The target is a cupin type-2 domain-containing protein from Cytophagales.

Target sequence: MQRSKGLNRLLLAFLLTLTHIFVSAQVKDARSPSTSIFPKGQLAPASNFTGKAWVHPLIPADSVFNIPVSSVTFEPGARTYWHSHGGGQGIIAIDGVGYYQEKGKPIQVLRKGDAVKCPPGTPHWHGASPETGFVQMAVTPNHANGRVKWLQPVTAAEYTNTK

Starting minibinder: SLEEERDRLMREADALIEEARALLAANGDDGPISEADRRRMERKVQRLKDLVQRIEVYKKKAGDAYSESEVILSQFLDGIEQLIEDAERRLRQ

The two are predicted to dock like this:
Amino acid sequence: MQRSKGLNRLLLAFLLTLTHIFVSAQVKDARSPSTSIFPKGQLAPASNFTGKAWVHPLIPADSVFNIPVSSVTFEPGARTYWHSHGGGQGIIAIDGVGYYQEKGKPIQVLRKGDAVKCPPGTPHWHGASPETGFVQMAVTPNHANGRVKWLQPVTAAEYTNTK
Amino acid sequence: SLEEERDRLMREADALIEEARALLAANGDDGPISEADRRRMERKVQRLKDLVQRIEVYKKKAGDAYSESEVILSQFLDGIEQLIEDAERRLRQ
């Protein structure tokens, strides 16, 4: 009896361990940005991004529809430089875990379904968390009348200052 | 191909932007600029202006294919125009 109870405990613990590993692997794969509902699109400019990101157009702007919409996919740790949009920008989190920061404010953590509105002319940056990639929509109103102003890179110290 | 031309323009834009940023940073926001750096800055401004023209030509040639790259190329144009303005302001000092 005592040996059969020990064997049953070992089998149960082994099975629970296998289930835990399997669940962890599935969760990790399900959260990968490479399986986003949007194509990645084109590699973003190295001169304005730290790490790798991609931009895919969703709704192009024209003379009547002055609100281009694109998706941006960031690898873990990747982010924009500090920049501003003359007409402002909306950011909608689609997948993964993102960071968003306006100058003078703390970093906001963005998760699926979260949205932020960056005021016109306000320096900010956005990107993925260190551990998880990030997919966002970018909505850029008044694009024809508002220029993007690119500033300095987001330093490692700034990026890790989440507290 | 239009894709190859776009990729070449993007690589050239990235390289030239970094060079111009470095030259501006080396000379600060004000104060004297050496004659050598003044000439370098003037050459960077001209190369930036030429690159703007080449991107505009690509935009016209690409038609619908430009729409696929509009966000990225627009960001390059905005950055290049900002660098030209900053460099020309420094040169007038």
């Amino acid at each position: 009896m005592q040996r059969s109870k020990g064997l049953n405990r070992l089998l149960l613990a082994f099975l629970l361990t296998l289930t835990h590993i399997f669940v962890s692997a599935q969760v990790k794969d399900a959260r990968s940005p490479s399986t986003s509902i949007f194509p990645k699109g084109q590699l973003a400019p190295a001169s304005n991004f730290t790490g790798k990101a991609w931009v895919h157009p969703l709704i192009p702007a024209d003379s009547v529809f002055n609100i281009p919409v694109s998706s941006v996919t960031f690898e873990p740790g990747a982010r924009t430089y500090w920049h501003s949009h003359g007409g402002g920008q909306g950011i909608i989190a689609i997948d993964g875990v993102g960071y968003y920061q306006e100058k003078g404010k703390p970093i906001q953590v963005l998760r699926k379904g979260d949205a932020v509105k960056c005021p016109p002319g306000t320096p900010h940056w956005h990107g993925a968390s260190p551990e998880t990639g990030f997919v966002q929509m970018a909505v850029t109103p008044n694009h024809a009348n508002g220029r993007v102003k690119w500033l300095q890179p987001v330093t490692a110290a700034e990026y890790t200052n989440t507290k | 191909s239009l894709e190859e031309e776009r990729d070449r323009l993007m690589r050239e834009a990235d390289a030239l932007i970094e060079e111009a940023r470095a030259l501006l940073a080396a000379n600060g926001d004000d104060g004297p600029i050496s004659e050598a750096d003044r000439r370098r800055m003037e050459r960077k401004v001209q190369r930036l202006k030429d690159l703007v023209q080449r991107i505009e030509v690509y935009k016209k040639k690409a038609g619908d294919a430009y729409s696929e790259s509009e966000v990225i190329l627009s960001q390059f144009l905005d950055g290049i125009e900002q660098l030209i303005e900053d460099a020309e302001r420094r040169l007038r000092q």

Every structure and outcome here is computed by a structural model, so the effects are plausible but have not been measured.

Problem: Working from the starting design, what does M10I/I72V/G79V do to the binder?

Solution: Predicted binding is about the same, and the starting design remains the incumbent. In helix 3, Val79 rests against the target's Trp150, which glycine only grazed. But the shorter Val72 loses the target's Val55, and the binder's Asp78 gives up a hydrogen bond to the target backbone at Val148. Position 10, in helix 1, makes little contact either way. Gains and losses may cancel.

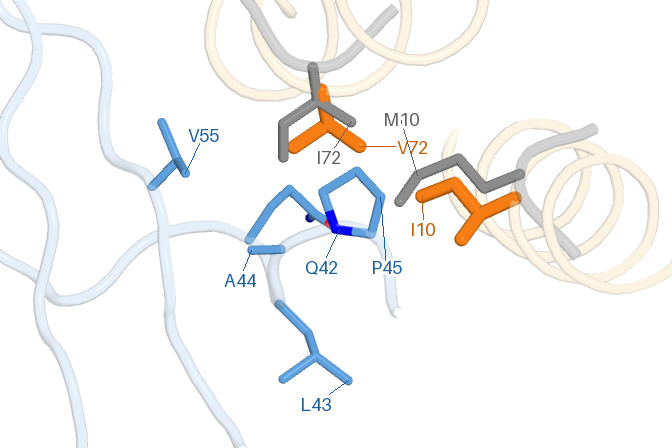
I72V and M10I near the target's Gln42, Pro45 and Val55, with old side chains gray, new ones orange and target residues blue. Only one of the repeated predictions is pictured each time, with dashes for its possible hydrogen bonds; only those that persist from model to model count as bonds in the text.

Problem: How does I72V/F76I/G79V, all in helix 3, compare?

Solution: This variant is expected to help, and it becomes the incumbent. Val79 again meets the target's Trp150, while Val72 now keeps its hold on the target's Gln42, Pro45 and Val55. Ile76 takes over phenylalanine's contact with Pro45, which the binder's Gln75 also reaches. Better nonpolar packing may outweigh the hydrogen bonds lost by the binder's Arg21 and Asp78. The difference from the first variant lies in keeping Met10 and adding Ile76, and either could matter.

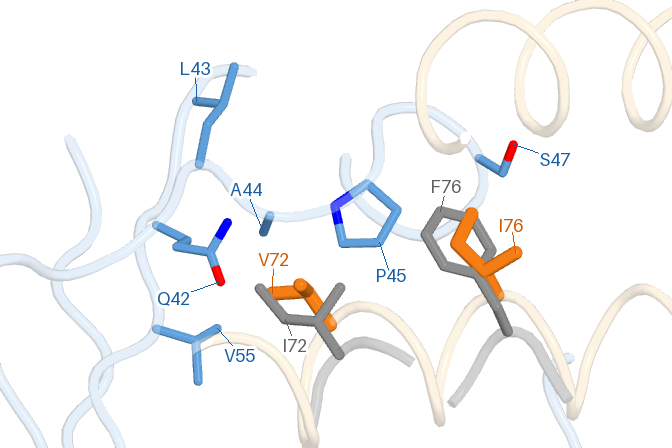
I72V and F76I beside the target's Gln42, Pro45 and Val55.

Problem: What follows from E3R/V72A/D78A?

Solution: Predicted binding is much weaker, and the model cannot place the binder reliably. Glu3 had no lasting contact, but Val72 sat against the target's Gln42, Pro45 and Val55, and Asp78 against its Arg147. Alanine probably leaves both sites underfilled, though the blame cannot be divided among the mutations.

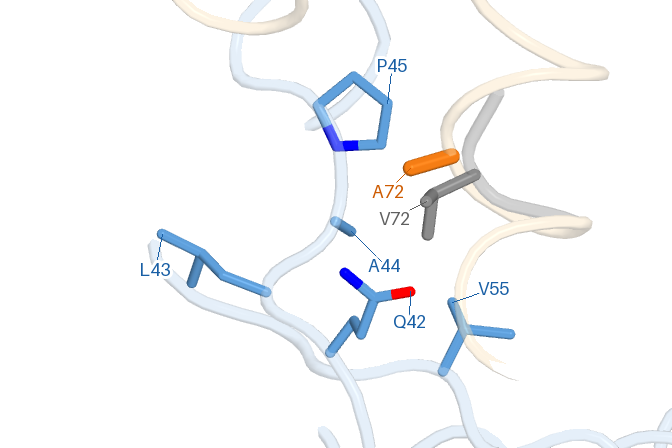
V72A, overlaid on the incumbent's pose, with the target's Gln42, Pro45 and Val55.

Problem: What is the effect of D14G/R21F/D78E?

Solution: The combination is expected to hurt badly, leaving no dependable binding pose. In helix 1, Asp14 hydrogen-bonded to the target loop at Ala46 and Ser47, and Arg21 to the backbone of Ser47. Neither glycine nor phenylalanine has a side chain that can do this, and glycine may also loosen the helix. Glu78 keeps its charge, but the effect of its extra length is unknown.

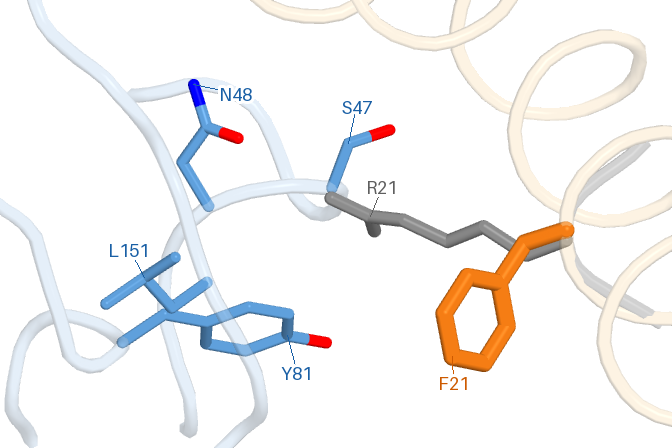
R21F, overlaid on the incumbent's pose, near the target's Ser47, Asn48 and Tyr81.

Problem: How does the binder fare with E18A/S67V?

Solution: Predicted binding is stronger, making this the new incumbent. Ser67, in helix 3, only brushed the target's Pro57, whereas valine settles against the target's Pro60, a natural partner for a small nonpolar side chain. Position 18 has no regular target contact before or after, although alanine may steady helix 1. The new packing is a plausible cause, but neither mutation is tested alone.

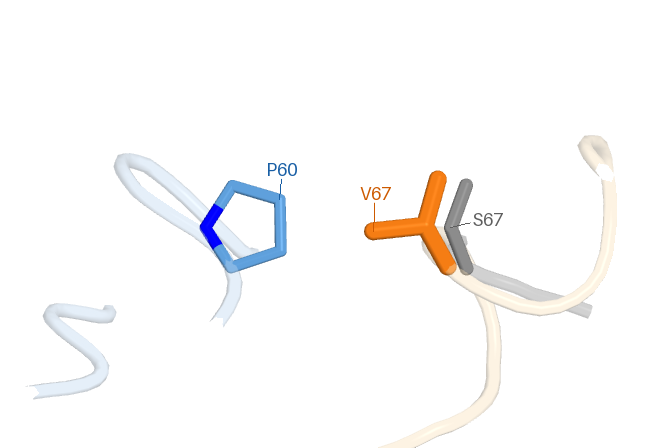
S67V next to the target's Pro60.

Problem: What happens with R6F/V79E?

Solution: It is expected to hurt severely, and no convincing complex emerges. Arg6, in helix 1, lay against the target's Gln42 and hydrogen-bonded to it, and phenylalanine cannot supply that bond. Glu79 brings a charge to the spot where valine covered the target's Trp150. Either change could be costly.

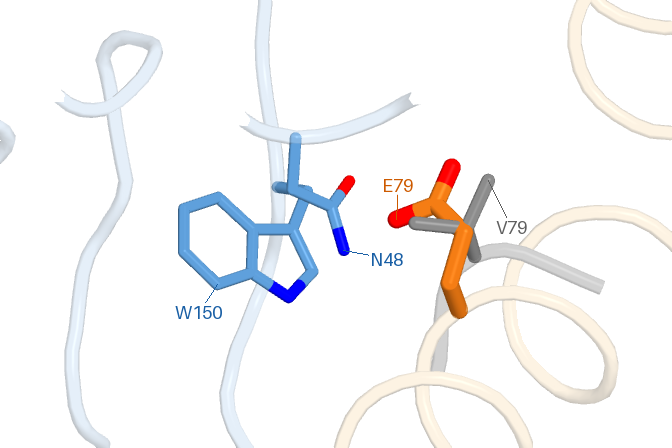
V79E with the target's Asn48 and Trp150.

Problem: What about R6Y by itself?

Solution: Predicted binding is weaker. Tyrosine hardly reaches the target's Gln42, so arginine's hydrogen bond and packing both disappear. Elsewhere in the binder, Asp14 loses part of its hydrogen bonding and Val67 leaves the target's Pro60, although Val71 gains Pro57. A long, flexible hydrogen-bond donor seems to suit position 6 better than a rigid ring.

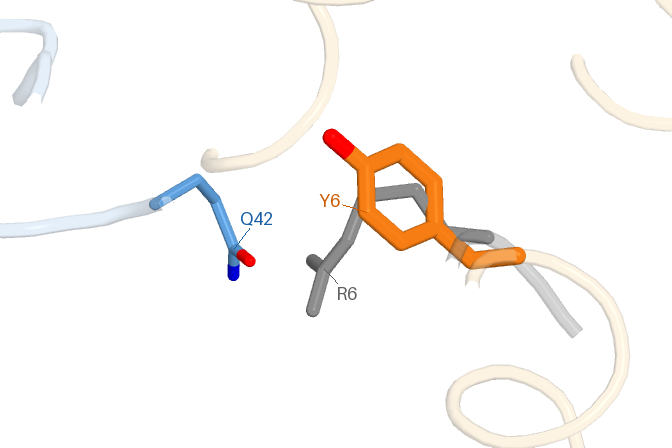
R6Y beside the target's Gln42.

Problem: Does D78G, in helix 3, change anything?

Solution: The mutation is expected to hurt. Asp78 lay against the target's Arg147 and Val148, while glycine makes no lasting contact, and the backbone of the binder's Gln75 loses its hydrogen bond to the target's Asn48. The cost probably reflects lost packing, a negative charge removed from beside arginine, or a floppier helix.

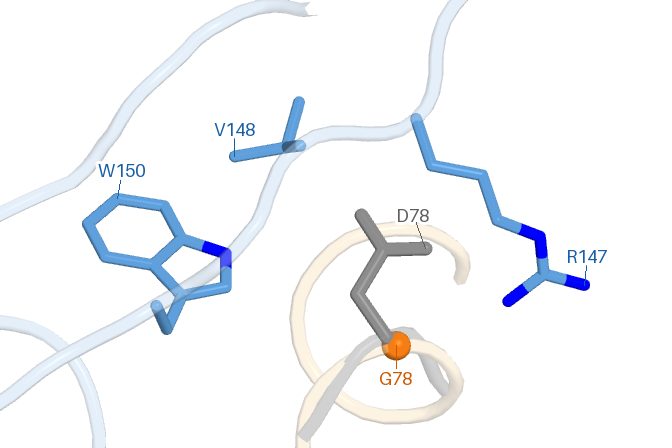
D78G near the target's Arg147, Val148 and Trp150.

Problem: Where does V71L/V72T, a pair of neighbors in helix 3, lead?

Solution: To much weaker predicted binding. Leu71 keeps the target's Val55 and adds Pro57. Thr72 stays on Pro45 but loses Val55, and it hydrogen-bonds to the target's Gln42, while the binder's Arg6 stops doing so. Threonine is shaped like valine, so its hydroxyl may be unwelcome on this largely nonpolar patch, though the larger Leu71 could also contribute.

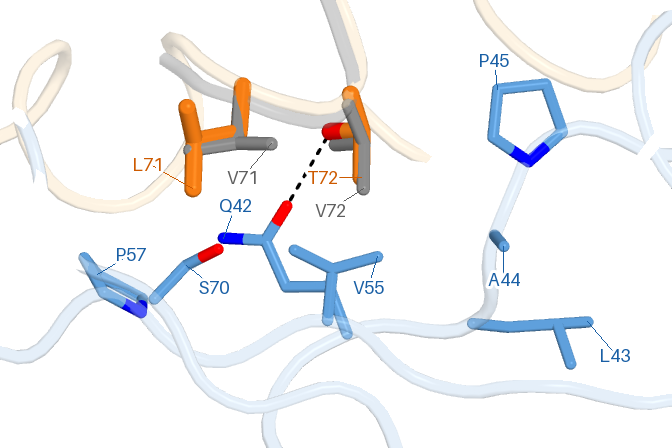
V72T and V71L among the target's Gln42, Pro45, Val55 and Pro57.

Problem: What comes of V67T/Q82N?

Solution: Predicted binding is essentially unchanged, so the incumbent stays. Thr67 lets go of the target's Pro60. Further along helix 3, Asn82 keeps glutamine's hydrogen bond to the target backbone at Trp150, adds one at Val148 and leans on Lys149. Other contacts shift in both directions. The shorter amide may make up for the lost packing, or both positions may simply be tolerant.

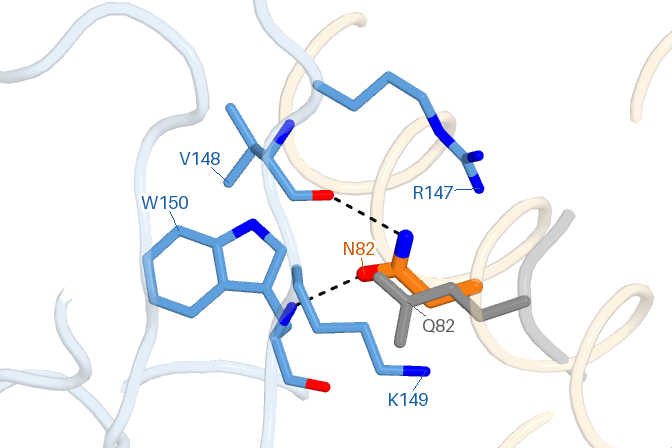
Q82N alongside the target's Val148, Lys149 and Trp150.

Problem: How does D14W/Q75L/D78Q perform?

Solution: Predicted binding is far weaker, with no trustworthy pose. Bulky tryptophan cannot reproduce Asp14's hydrogen bonds to the target's Ala46 and Ser47, and Gln78 removes the negative charge beside the target's Arg147. Leucine replaces a glutamine that touched the target's Pro45 and Trp150. With so much altered, this says little about position 75 itself.

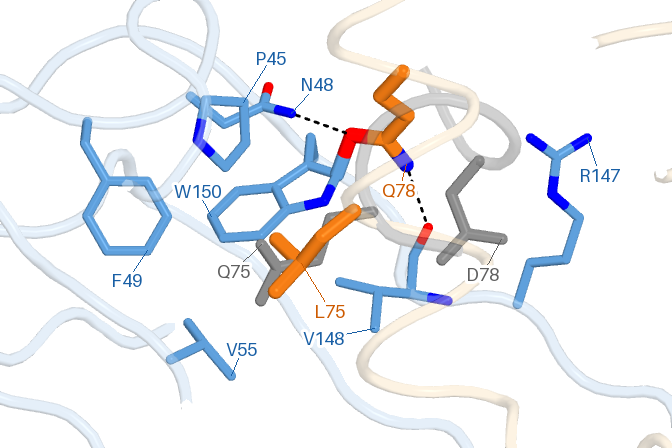
Q75L and D78Q with the target's Pro45, Arg147 and Trp150.

Problem: What does I17M/E81L do?

Solution: It is expected to hurt considerably. In helix 1, Met17 rests on the target's Ser47 as isoleucine did. In helix 3, Leu81 touches the target's Arg147 but cannot form glutamate's salt bridge. That lost charge pair is the obvious suspect, although the binder's Met10 also slips off the target's Pro45, and Met17 cannot be cleared.

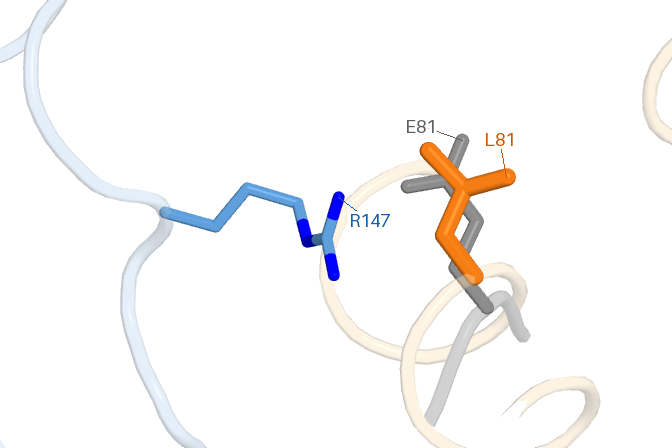
E81L beside the target's Arg147.

Problem: What is the result of R21Q/V67I?

Solution: Predicted binding is markedly weaker. Arg21 lay against the target's Ser47 and hydrogen-bonded to its backbone, but the shorter glutamine finds no steady partner. Ile67, despite its size, only skims the target's Pro57 and Pro60. Since the Thr67 variant lost Pro60 without an overall penalty, arginine's removal may matter more.

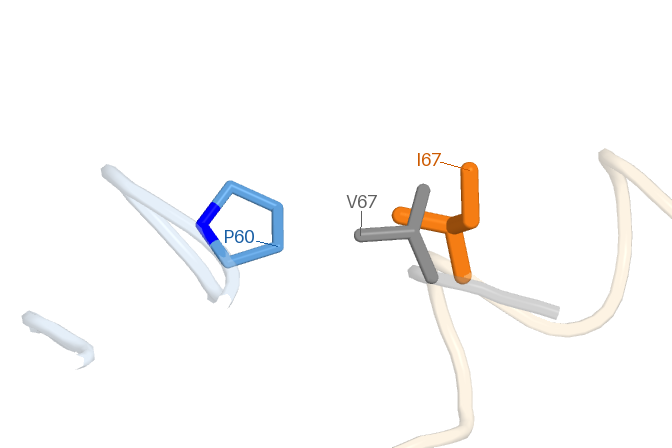
V67I near the target's Pro60.

Problem: What happens when D14H is the only mutation?

Solution: This is expected to hurt a great deal. Histidine still touches the target's Ala46, but aspartate's hydrogen bonds to the backbone of Ala46 and Ser47, and to the Ser47 side chain, are all gone. A compact carboxylate appears to fit this loop's donors in a way the ring cannot. This may also help explain the variants carrying Gly14 and Trp14.

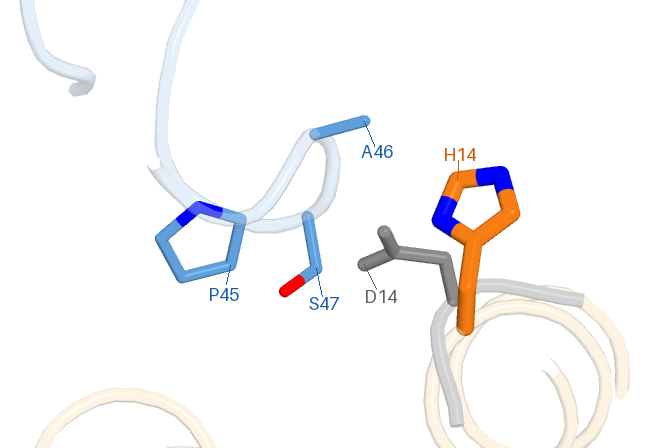
D14H with the target's Pro45, Ala46 and Ser47.

Problem: How does V72Q/E81Q turn out?

Solution: Predicted binding is again much weaker. Gln72 stays against the target's Gln42 and hydrogen-bonds to the backbone of Leu43, but abandons Pro45 and Val55. Neutral Gln81 loses the salt bridge and scarcely meets the target's Arg147. Both changes echo earlier variants, suggesting a preference for nonpolar packing at 72 and an acid at 81, though neither is isolated.

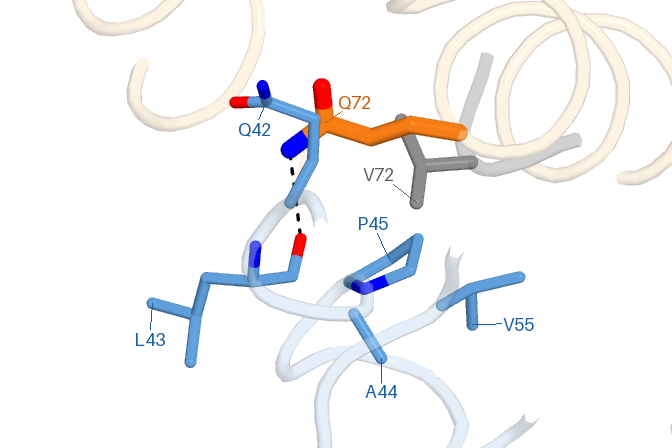
V72Q among the target's Gln42, Leu43, Pro45 and Val55.

Problem: What does M10F, in helix 1, bring?

Solution: The mutation is expected to hurt. Methionine rested on the target's Pro45, whereas phenylalanine lies against Gln42. The binder's Gln75 also loses Pro45, along with its backbone hydrogen bond to the target's Asn48. The stiff ring probably fits this spot less well than a flexible chain and disturbs the neighboring packing.

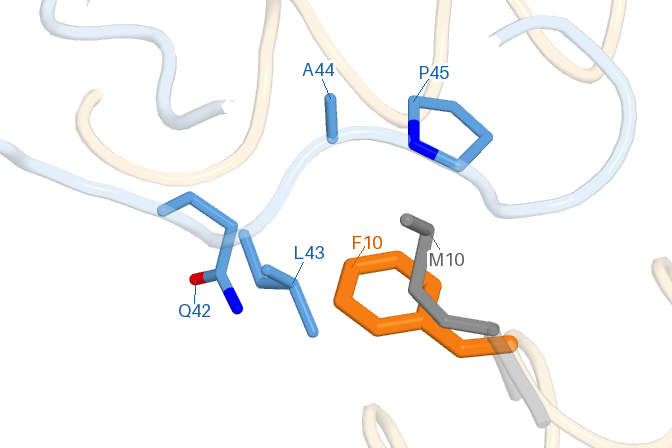
M10F near the target's Gln42 and Pro45.

Problem: What does Q75M, in helix 3, bring?

Solution: Predicted binding is stronger, and the variant becomes the incumbent. Methionine keeps glutamine's contacts with the target's Pro45 and Trp150, preserves the backbone hydrogen bond to Asn48, and also reaches Phe49. A flexible nonpolar chain likely suits these rings better than a polar amide, and here the gain belongs to a single mutation.

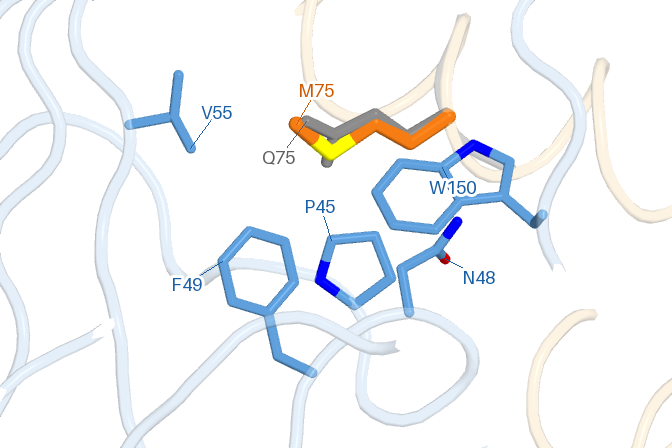
Q75M with the target's Pro45, Asn48, Phe49 and Trp150.

That variant is the best overall. It carries E18A/S67V/I72V/M75 in combination with Ile76 and Val79, that is, E18A/S67V/I72V/Q75M/F76I/G79V relative to the starting design, and its predicted binding is far stronger, with a confidently modelled interface.

Final sequence: SLEEERDRLMREADALIAEARALLAANGDDGPISEADRRRMERKVQRLKDLVQRIEVYKKKAGDAYVESEVVLSMILDVIEQLIEDAERRLRQ

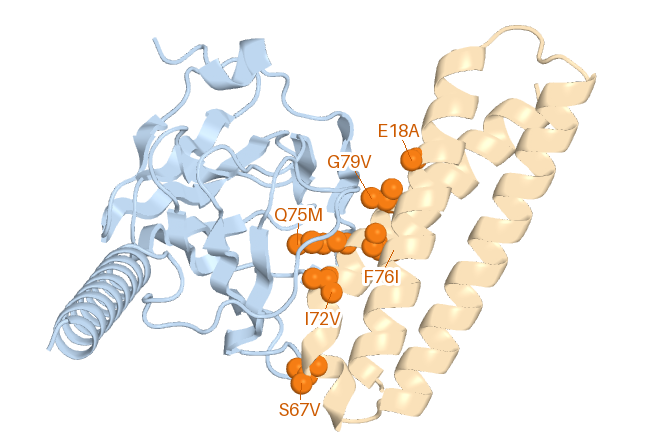
The final complex, with the target pale blue, the binder pale orange and side chains that differ from the start as orange spheres.

For this target, the predictions favor a nonpolar center flanked by specific polar contacts. The binder's Val71, Val72, Met75, Ile76 and Val79, joined by Met10, cover the target's Pro45, Phe49, Val55 and Trp150, while Val67 reaches Pro60. Modest aliphatic side chains and flexible methionines do well here. Variants with alanine or a polar residue at 72, or a charge at 79, fare poorly, though always alongside other mutations.

On helix 1, the predictions favor Asp14 for the target's Ala46–Ser47 loop, Arg6 for its Gln42 and, less certainly, Arg21 for the Ser47 backbone. On helix 3, they favor acids near the target's Arg147: Asp78 packs against it, Glu85 forms a salt bridge, and Glu81 seems worth keeping even though its own bridge is not seen in the final model. An amide at 82 suits the target backbone at Trp150. The clearest things to avoid, each predicted to weaken binding by itself, are tyrosine at 6, phenylalanine at 10, histidine at 14 and glycine at 78.